Researcher: The target is a homeobox domain-containing protein from the rotifer Rotaria magnacalcarata, possibly just one domain of it. The site is mostly helical, with some loop, and mixes aromatic and charged side chains. The starting design is a helical minibinder of 87 residues.

Target: MDYYYTSCEFFTQCATVTLRVYLEITNVEKKLTDEQVQYLHEYYTMNQIPEPIEIDAIAKHWNIDDFDLSNWFFSRYMIDRAVEQRRFEAKRIAA

Starting binder: SSLAQALEFIDRLYETISRLIRRVVGDHPELQRMLRDLYEFIRERAETEPNADAYAMEVHLKFIAIARAKTAEEIRAAIREIARRVQ

Predicted structure:
Amino acid sequence: MDYYYTSCEFFTQCATVTLRVYLEITNVEKKLTDEQVQYLHEYYTMNQIPEPIEIDAIAKHWNIDDFDLSNWFFSRYMIDRAVEQRRFEAKRIAA
Amino acid sequence: SSLAQALEFIDRLYETISRLIRRVVGDHPELQRMLRDLYEFIRERAETEPNADAYAMEVHLKFIAIARAKTAEEIRAAIREIARRVQ
Repeated sequence: MDYYYTSCEFFTQCATVTLRVYLEITNVEKKLTDEQVQYLHEYYTMNQIPEPIEIDAIAKHWNIDDFDLSNWFFSRYMIDRAVEQRRFEAKRIAA
Repeated sequence: SSLAQALEFIDRLYETISRLIRRVVGDHPELQRMLRDLYEFIRERAETEPNADAYAMEVHLKFIAIARAKTAEEIRAAIREIARRVQ
């Protein structure tokens, strides 16, 4: 009983929270140019969790709020963890 | 581990918000103590959450309200509201 309830609630809660976190990515990207968004995606490929000093440098260069960049990286990292968890579960089921 | 990664995320989030508060209102010991008390409660509760990753995401979303505050009064109100909701 508790196992099935916990497992079902986990997937439902994770999907709902993940959508809200994804919206944070979208909200930040609305404030950026396409070139800046592409830069962030490439940066993230090389360094998923930039140090605060790295964030500060990018924000100064672009003259934007450094928390918006922190929010983008935090949100992107958590989304990727959620997607990775779903892929592991899908592979277990499809076996 | 998933719990260890969630705790590290919460720690990084706390440090980011603490730094932001200093930028907005300067050295403000009361607000920093309020934030640290909230952070310690959140960190302790994360250890008993069935889904630490989902909890870390909820914490992230809640802390955004602090990051959008522009005055000490708004910061104080945001911290109090988060503390009320997590208790």

Modeller: Everything said here about structures and binding comes from computed predictions, not measurements. The binder's first and third helices meet the target around its Phe67, Phe74 and Met78, with salt bridges at the edges. The best design so far serves as the template for each mutant.

Researcher: What do the binder swaps Phe9 to Ile and Arg23 to Tyr, both in the first helix, do?

Modeller: The mutant is expected to be a far weaker binder. Phe9 rests against the target's Phe74 and Met78, while Arg23 pairs with its Asp65 and Asp66. With that ring and that charge both gone, no reliable pose emerges.

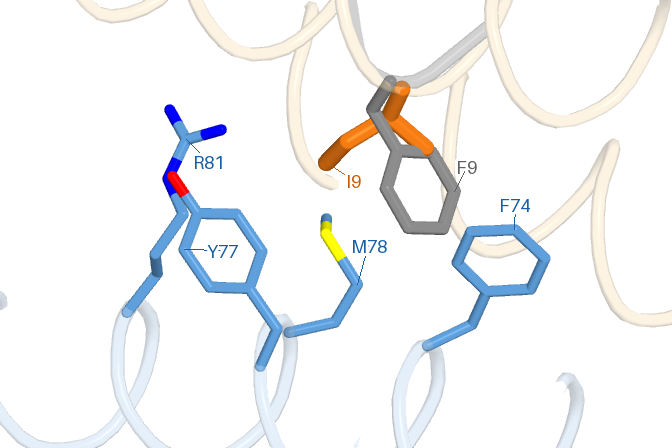
Phe9 to Ile, overlaid on the template's pose near target Phe74, Tyr77, Met78 and Arg81, with the old side chain gray, the new one orange and target residues blue. Each close-up shows one of several predicted models, with close polar atoms joined by dashes; the discussion ignores those that don't recur across predictions.

Researcher: How about Asn51 to Glu, in a loop, with Ile64 to Arg in the third helix?

Modeller: Predicted binding is about unchanged. Glu51 keeps the contact with target Phe10, and Arg64 turns packing against target Glu24 into a salt bridge while still touching Phe67. The pose shifts and the binder's Ser2 and Gln5 leave target Arg81, so gains and losses may cancel.

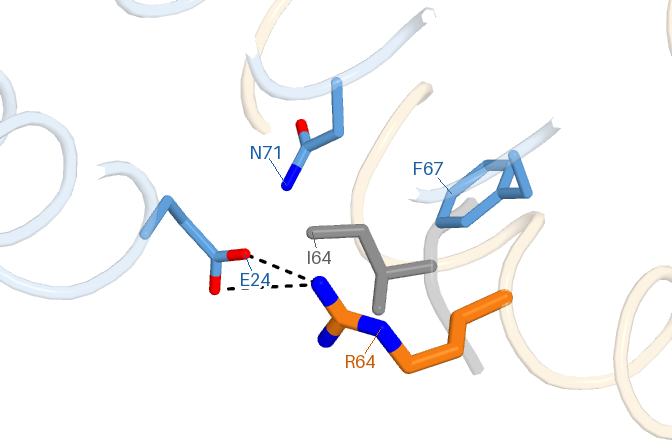
Ile64 to Arg, with target Glu24, Phe67 and Asn71.

Researcher: And Gln5 to Phe, in the first helix, with Ala67 to Ile in the third?

Modeller: Expect a much weaker binder, with no dependable pose. Gln5 hydrogen-bonds to target Arg81, which a phenyl ring cannot do. The binder's Ala67 sits against the target's Phe67, where a branched side chain might not fit. Either could be responsible.

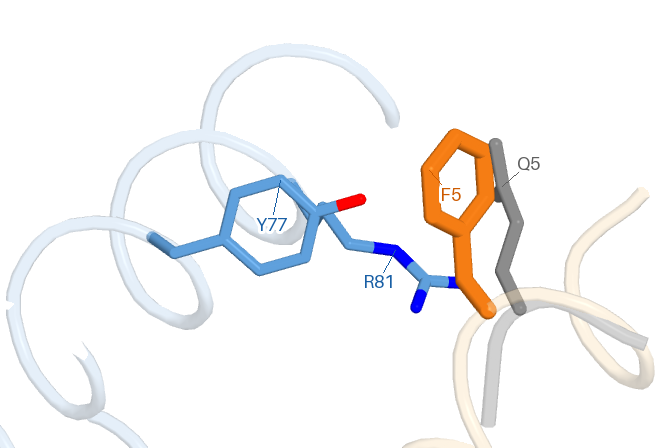
Gln5 to Phe, overlaid on the template's pose near target Tyr77 and Arg81.

Researcher: What if Asn51 to Glu comes with Glu58 to Arg, in the third helix?

Modeller: That is expected to be a weaker binder, and its placement is uncertain. Glu58 lies against target Val17 and pairs with Arg20, so arginine would replace attraction with repulsion. Glu51 is tolerated in the earlier pairing, which casts suspicion on Arg58 without proving it.

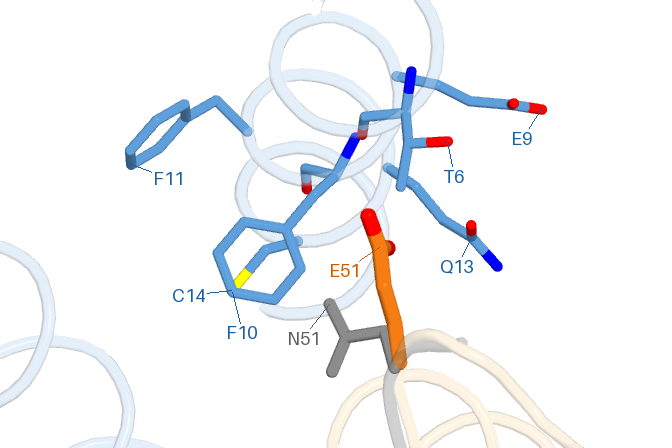
Asn51 to Glu, overlaid on the template's pose near target Glu9, Phe10, Phe11 and Gln13.

Researcher: What about Ile82 to Ala, in the fourth helix?

Modeller: It should be neither a stronger nor a weaker binder. Neither side chain has lasting contact with the target, and new packing elsewhere, such as binder Ala56 on target Met78, makes no evident difference.

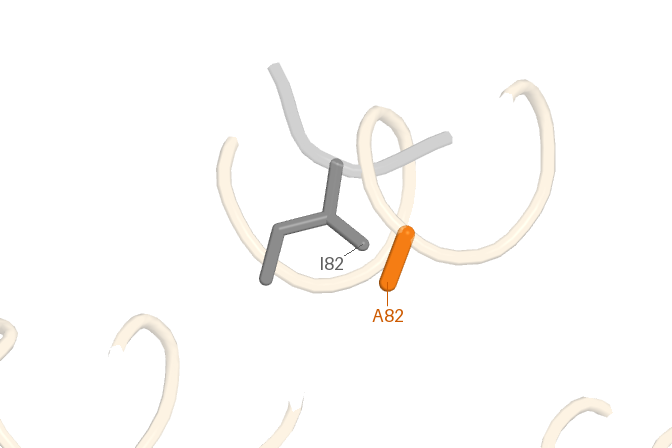
Ile82 to Ala, with no target residue close enough to draw.

Researcher: And Arg19 to Lys, in the first helix?

Modeller: The prediction is for similar binding. Lysine keeps the salt bridges to target Asp56 and Asp66, suggesting that either positive side chain serves. Binder Ser2 loses its backbone hydrogen bond to target Arg81 at no apparent cost.

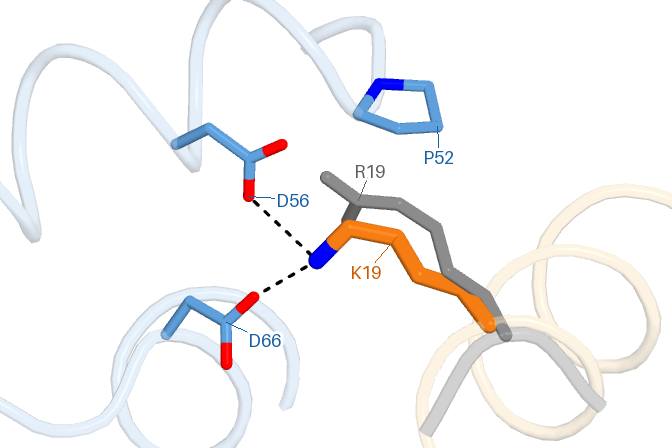
Arg19 to Lys, with target Pro52, Asp56 and Asp66.

Researcher: What comes of Gln5 to Gly with Leu61 to Ala, in the third helix?

Modeller: A far weaker binder is expected, and the pair finds no convincing pose. Glycine removes the side chain that bonds to target Arg81 and tends to loosen helices. Alanine removes most of the bulk that Leu61 sets against target Arg20 and Val21. Their effects cannot be separated.

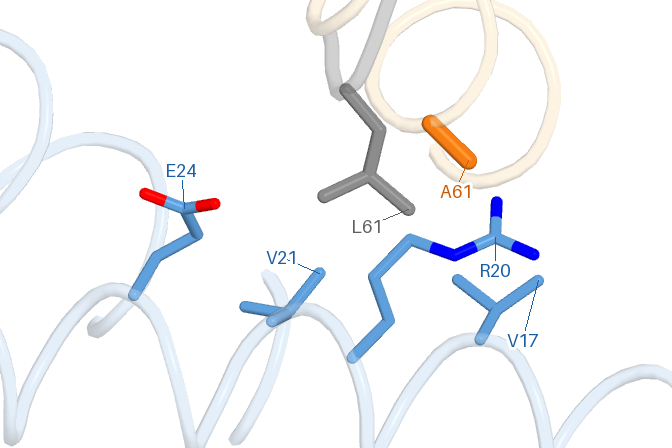
Leu61 to Ala, with target Val17, Arg20, Val21 and Glu24.

Researcher: What does Arg23 to Tyr do alone?

Modeller: It is expected to make a weaker binder, without a settled pose. Neutral tyrosine cannot replace the salt bridges to target Asp65 and Asp66, the likely reason. The drop is larger when Phe9 to Ile comes too, suggesting that swap does harm of its own.

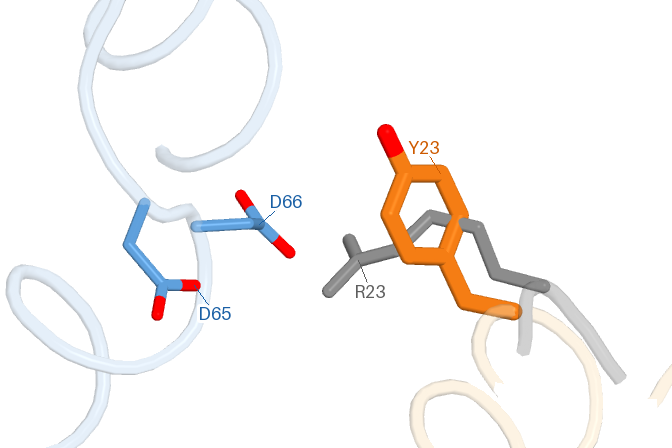
Arg23 to Tyr, with target Asp65 and Asp66.

Researcher: How do Glu58 to Tyr and Ala67 to Leu fare together?

Modeller: Expected binding stays roughly level. The pose shifts: Tyr58 meets target Tyr4 instead of Val17 and Arg20, and Leu67 meets target Asn71 instead of Phe67. So the Glu58 salt bridge seems dispensable, at least when the binder can resettle.

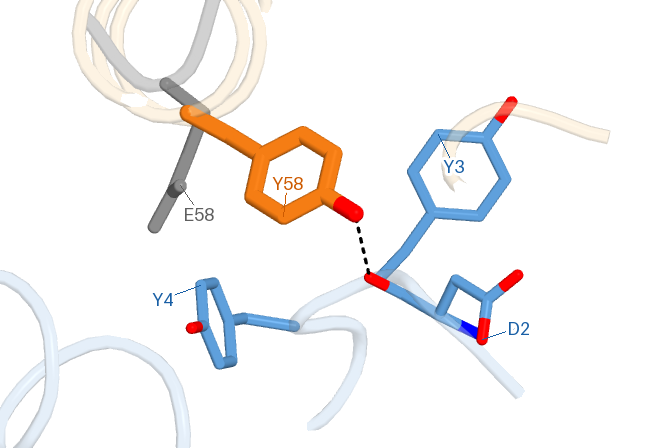
Glu58 to Tyr, with the old binder overlaid on the new pose near target Asp2, Tyr3 and Tyr4.

Researcher: What about Glu8 to Arg, in the first helix, with Glu49 to Arg in a loop?

Modeller: This mutant is expected to be a stronger binder and becomes the template. Neither glutamate has a steady target contact, nor does Arg49, but Arg8 lies against target Ile49. Binder Arg12 gains a hydrogen bond to that isoleucine's backbone and packing on Pro52, although Arg23 loses target Asp65. Added positive charge may also suit this acidic target. Neither swap can take the credit alone.

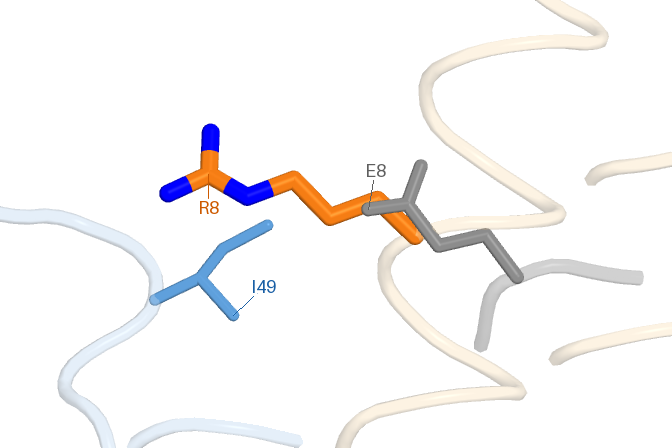
Glu8 to Arg, with target Ile49.

Researcher: On that template, what about Leu13 to Tyr, in the first helix, with Leu61 to His?

Modeller: The forecast is a much weaker binder, with no trustworthy pose. Leu13 presses on target Phe74, and Leu61 on Arg20 and Val21. More polar rings may fit these spots poorly, though which matters more is unresolved.

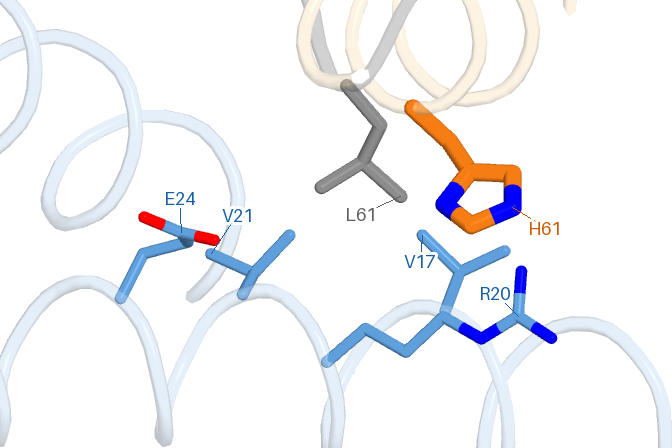
Leu61 to His, with target Val17, Arg20, Val21 and Glu24.

Researcher: And Leu13 to Val with Asn51 to Asp?

Modeller: That is also expected to be a far weaker binder. Val13 still touches target Phe74, but Asp51 loses the asparagine's faint contact with Phe10 and Gln85. Binder Gln5 and Arg12 lose hydrogen bonds to the target, perhaps because the shorter valine seats the helix differently.

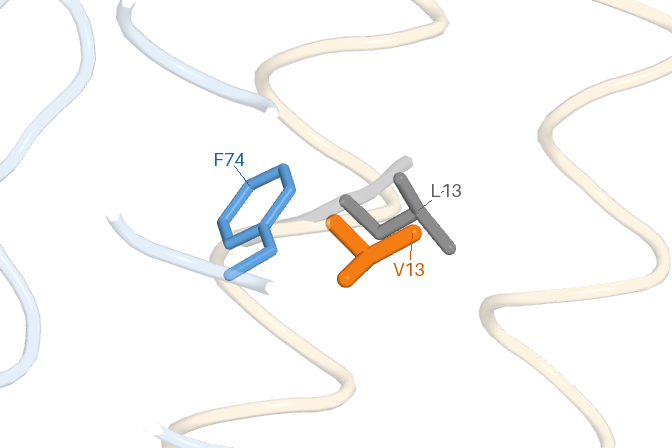
Leu13 to Val, with target Phe74.

Researcher: What of Glu15 to Lys, in the first helix, with Asn51 to Gln?

Modeller: Predicted binding falls sharply. Glu15 only grazes target Pro52, Lys15 makes no steady contact, and Gln51 settles against target Phe10. Binder Gln5 loses its bond to target Arg81, and Arg19 leaves Pro52. These modest changes do not explain so large a drop.

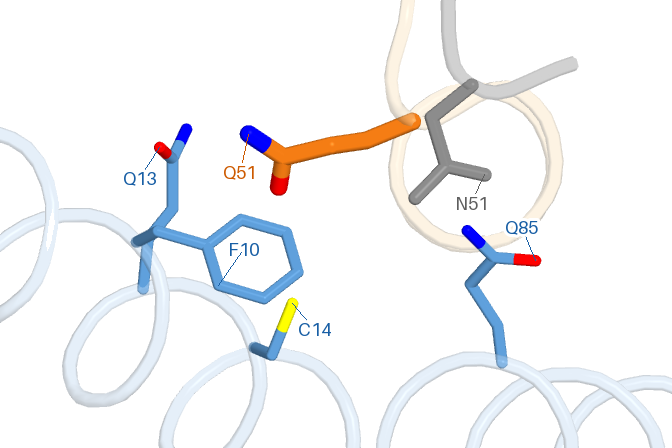
Asn51 to Gln, with target Phe10, Gln13, Cys14 and Gln85.

Researcher: What does Leu13 to Phe do by itself?

Modeller: It gives what should be a much weaker binder. The ring still meets target Phe74, but binder Arg8 and Arg12 come off Ile49, and Gln5 loses its bond to Arg81. With valine and tyrosine also in poor mutants, this position probably needs leucine's particular size and shape.

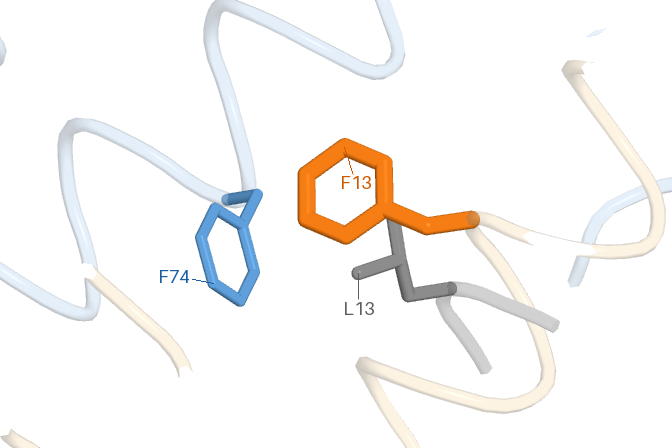
Leu13 to Phe, with target Phe74.

Researcher: And Arg8 to Lys with Asp53 to Phe, in the third helix?

Modeller: A weaker binder is expected. Lys8 retains contact with target Ile49. Phe53 lies against target Met78 and Arg81 but gives up the aspartate's salt bridge to Arg81, and binder Thr16 comes off target Phe67. The added bulk may disturb the fit, though the lysine could contribute.

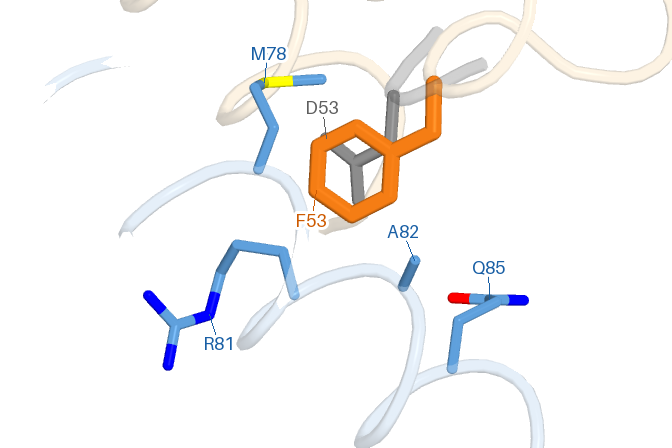
Asp53 to Phe, with target Met78, Arg81, Ala82 and Gln85.

Researcher: What happens with His60 to Arg, in the third helix?

Modeller: It is expected to be a stronger binder, and it takes over as the template. His60 hydrogen-bonds to target Asn71 and Ser75 and touches Phe74. Arg60 gives up Ser75 but keeps the others, adding a salt bridge to Glu24 and packing on Met78. Its long chain and charged tip plausibly suit this mixed surface. The pose shifts, restoring binder Arg23's bridge to target Asp65 while Arg12 loses its hydrogen bonds to the target backbone.

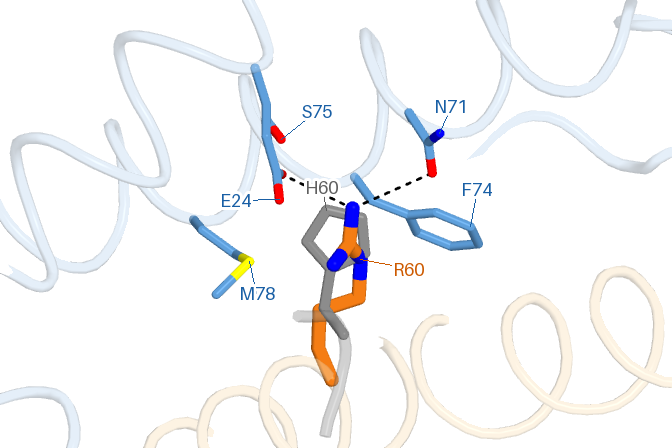
His60 to Arg, with target Glu24, Asn71, Phe74, Ser75 and Met78.

Researcher: From there, what about Leu13 to Phe with Ala54 to Asp, in the third helix?

Modeller: Expect a far weaker binder, lacking any clear pose. Phe13, facing target Phe74, is already unfavorable alone. Ala54 now sits against target Cys8 and Phe11, a nonpolar spot where a charge may add to the trouble.

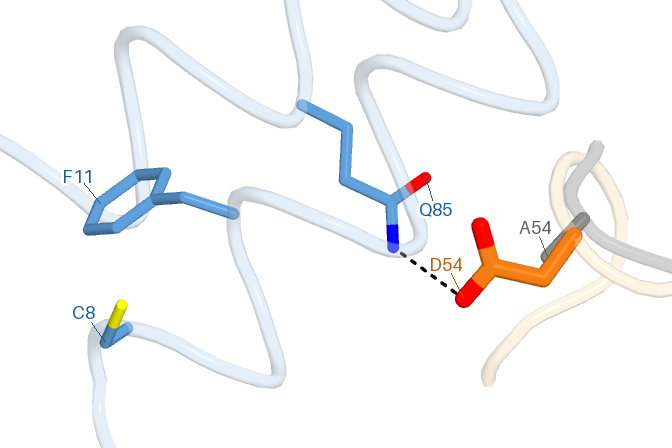
Ala54 to Asp, with target Cys8, Phe11 and Gln85.

Researcher: And Gln5 to Glu alone?

Modeller: This too is expected to be a much weaker binder, with no credible pose. In this template Gln5 hydrogen-bonds to target Gln48. Glutamate is similar in size, but cannot donate a hydrogen bond and brings negative charge toward an acidic target, either of which could explain the loss.

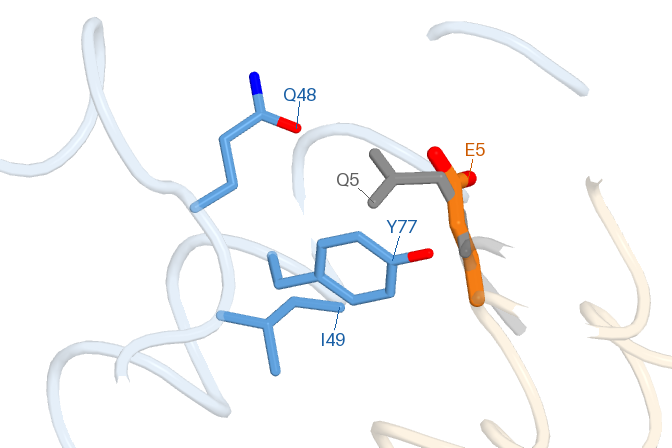
Gln5 to Glu, overlaid on the template's pose near target Gln48, Ile49 and Tyr77.

Researcher: What about Arg19 to Lys together with Asp53 to Ser?

Modeller: The mutant is expected to be a stronger binder, and both swaps are kept. Lys19 holds the bridges to target Asp56 and Asp66 but leaves Phe67. Ser53 only brushes target Arg81, where aspartate forms a salt bridge. These losses do not explain the gain. Lys19 alone is neutral on an earlier template, which hints at the serine without isolating it.

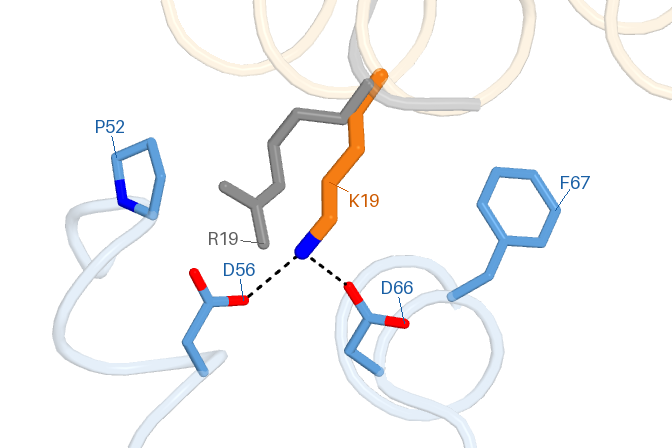
Arg19 to Lys, with target Pro52, Asp56, Asp66 and Phe67.

Researcher: Which design comes out best overall?

Modeller: That last mutant, carrying Glu8 to Arg, Arg19 to Lys, Glu49 to Arg, Asp53 to Ser and His60 to Arg. It is expected to be a far stronger binder than the starting design, with a confidently modelled interface.

Final binder: SSLAQALRFIDRLYETISKLIRRVVGDHPELQRMLRDLYEFIRERAETRPNASAYAMEVRLKFIAIARAKTAEEIRAAIREIARRVQ

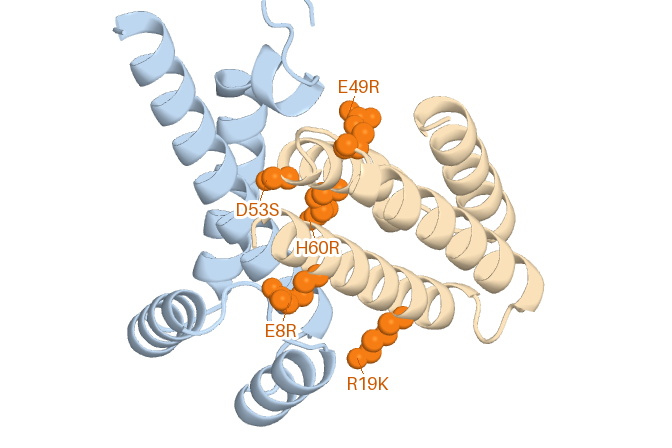
The final complex, with the target pale blue, the binder pale orange and side chains that differ from the start as orange spheres.

Researcher: So what does this target want from a binder?

Modeller: The predictions favor a closely fitted, mostly nonpolar center. Binder Phe9, Leu13, Thr16, Leu20 and Ala67 cover the target's Phe67, Phe74 and Tyr77, while Met57 and Leu61 meet its Met78. Leucine looks especially important at position 13.

Around that center they favor long, positive side chains: lysine or arginine at 19 for target Asp56 and Asp66, arginine at 23 for Asp65 and Asp66, and arginine at 60 for Glu24 and Asn71. Binder Arg8 and Arg12 lie along the target's loop at Ile49, with Arg12 also pairing with Glu51. Position 5 appears to want a neutral amide facing target Gln48, and a small serine is acceptable at 53.

They argue against resizing Leu13, making position 5 acidic or removing the charge at 23. Less certainly, since those swaps come in pairs, they discourage replacing Phe9 or Leu61, adding bulk at 53 or putting a charge at 54.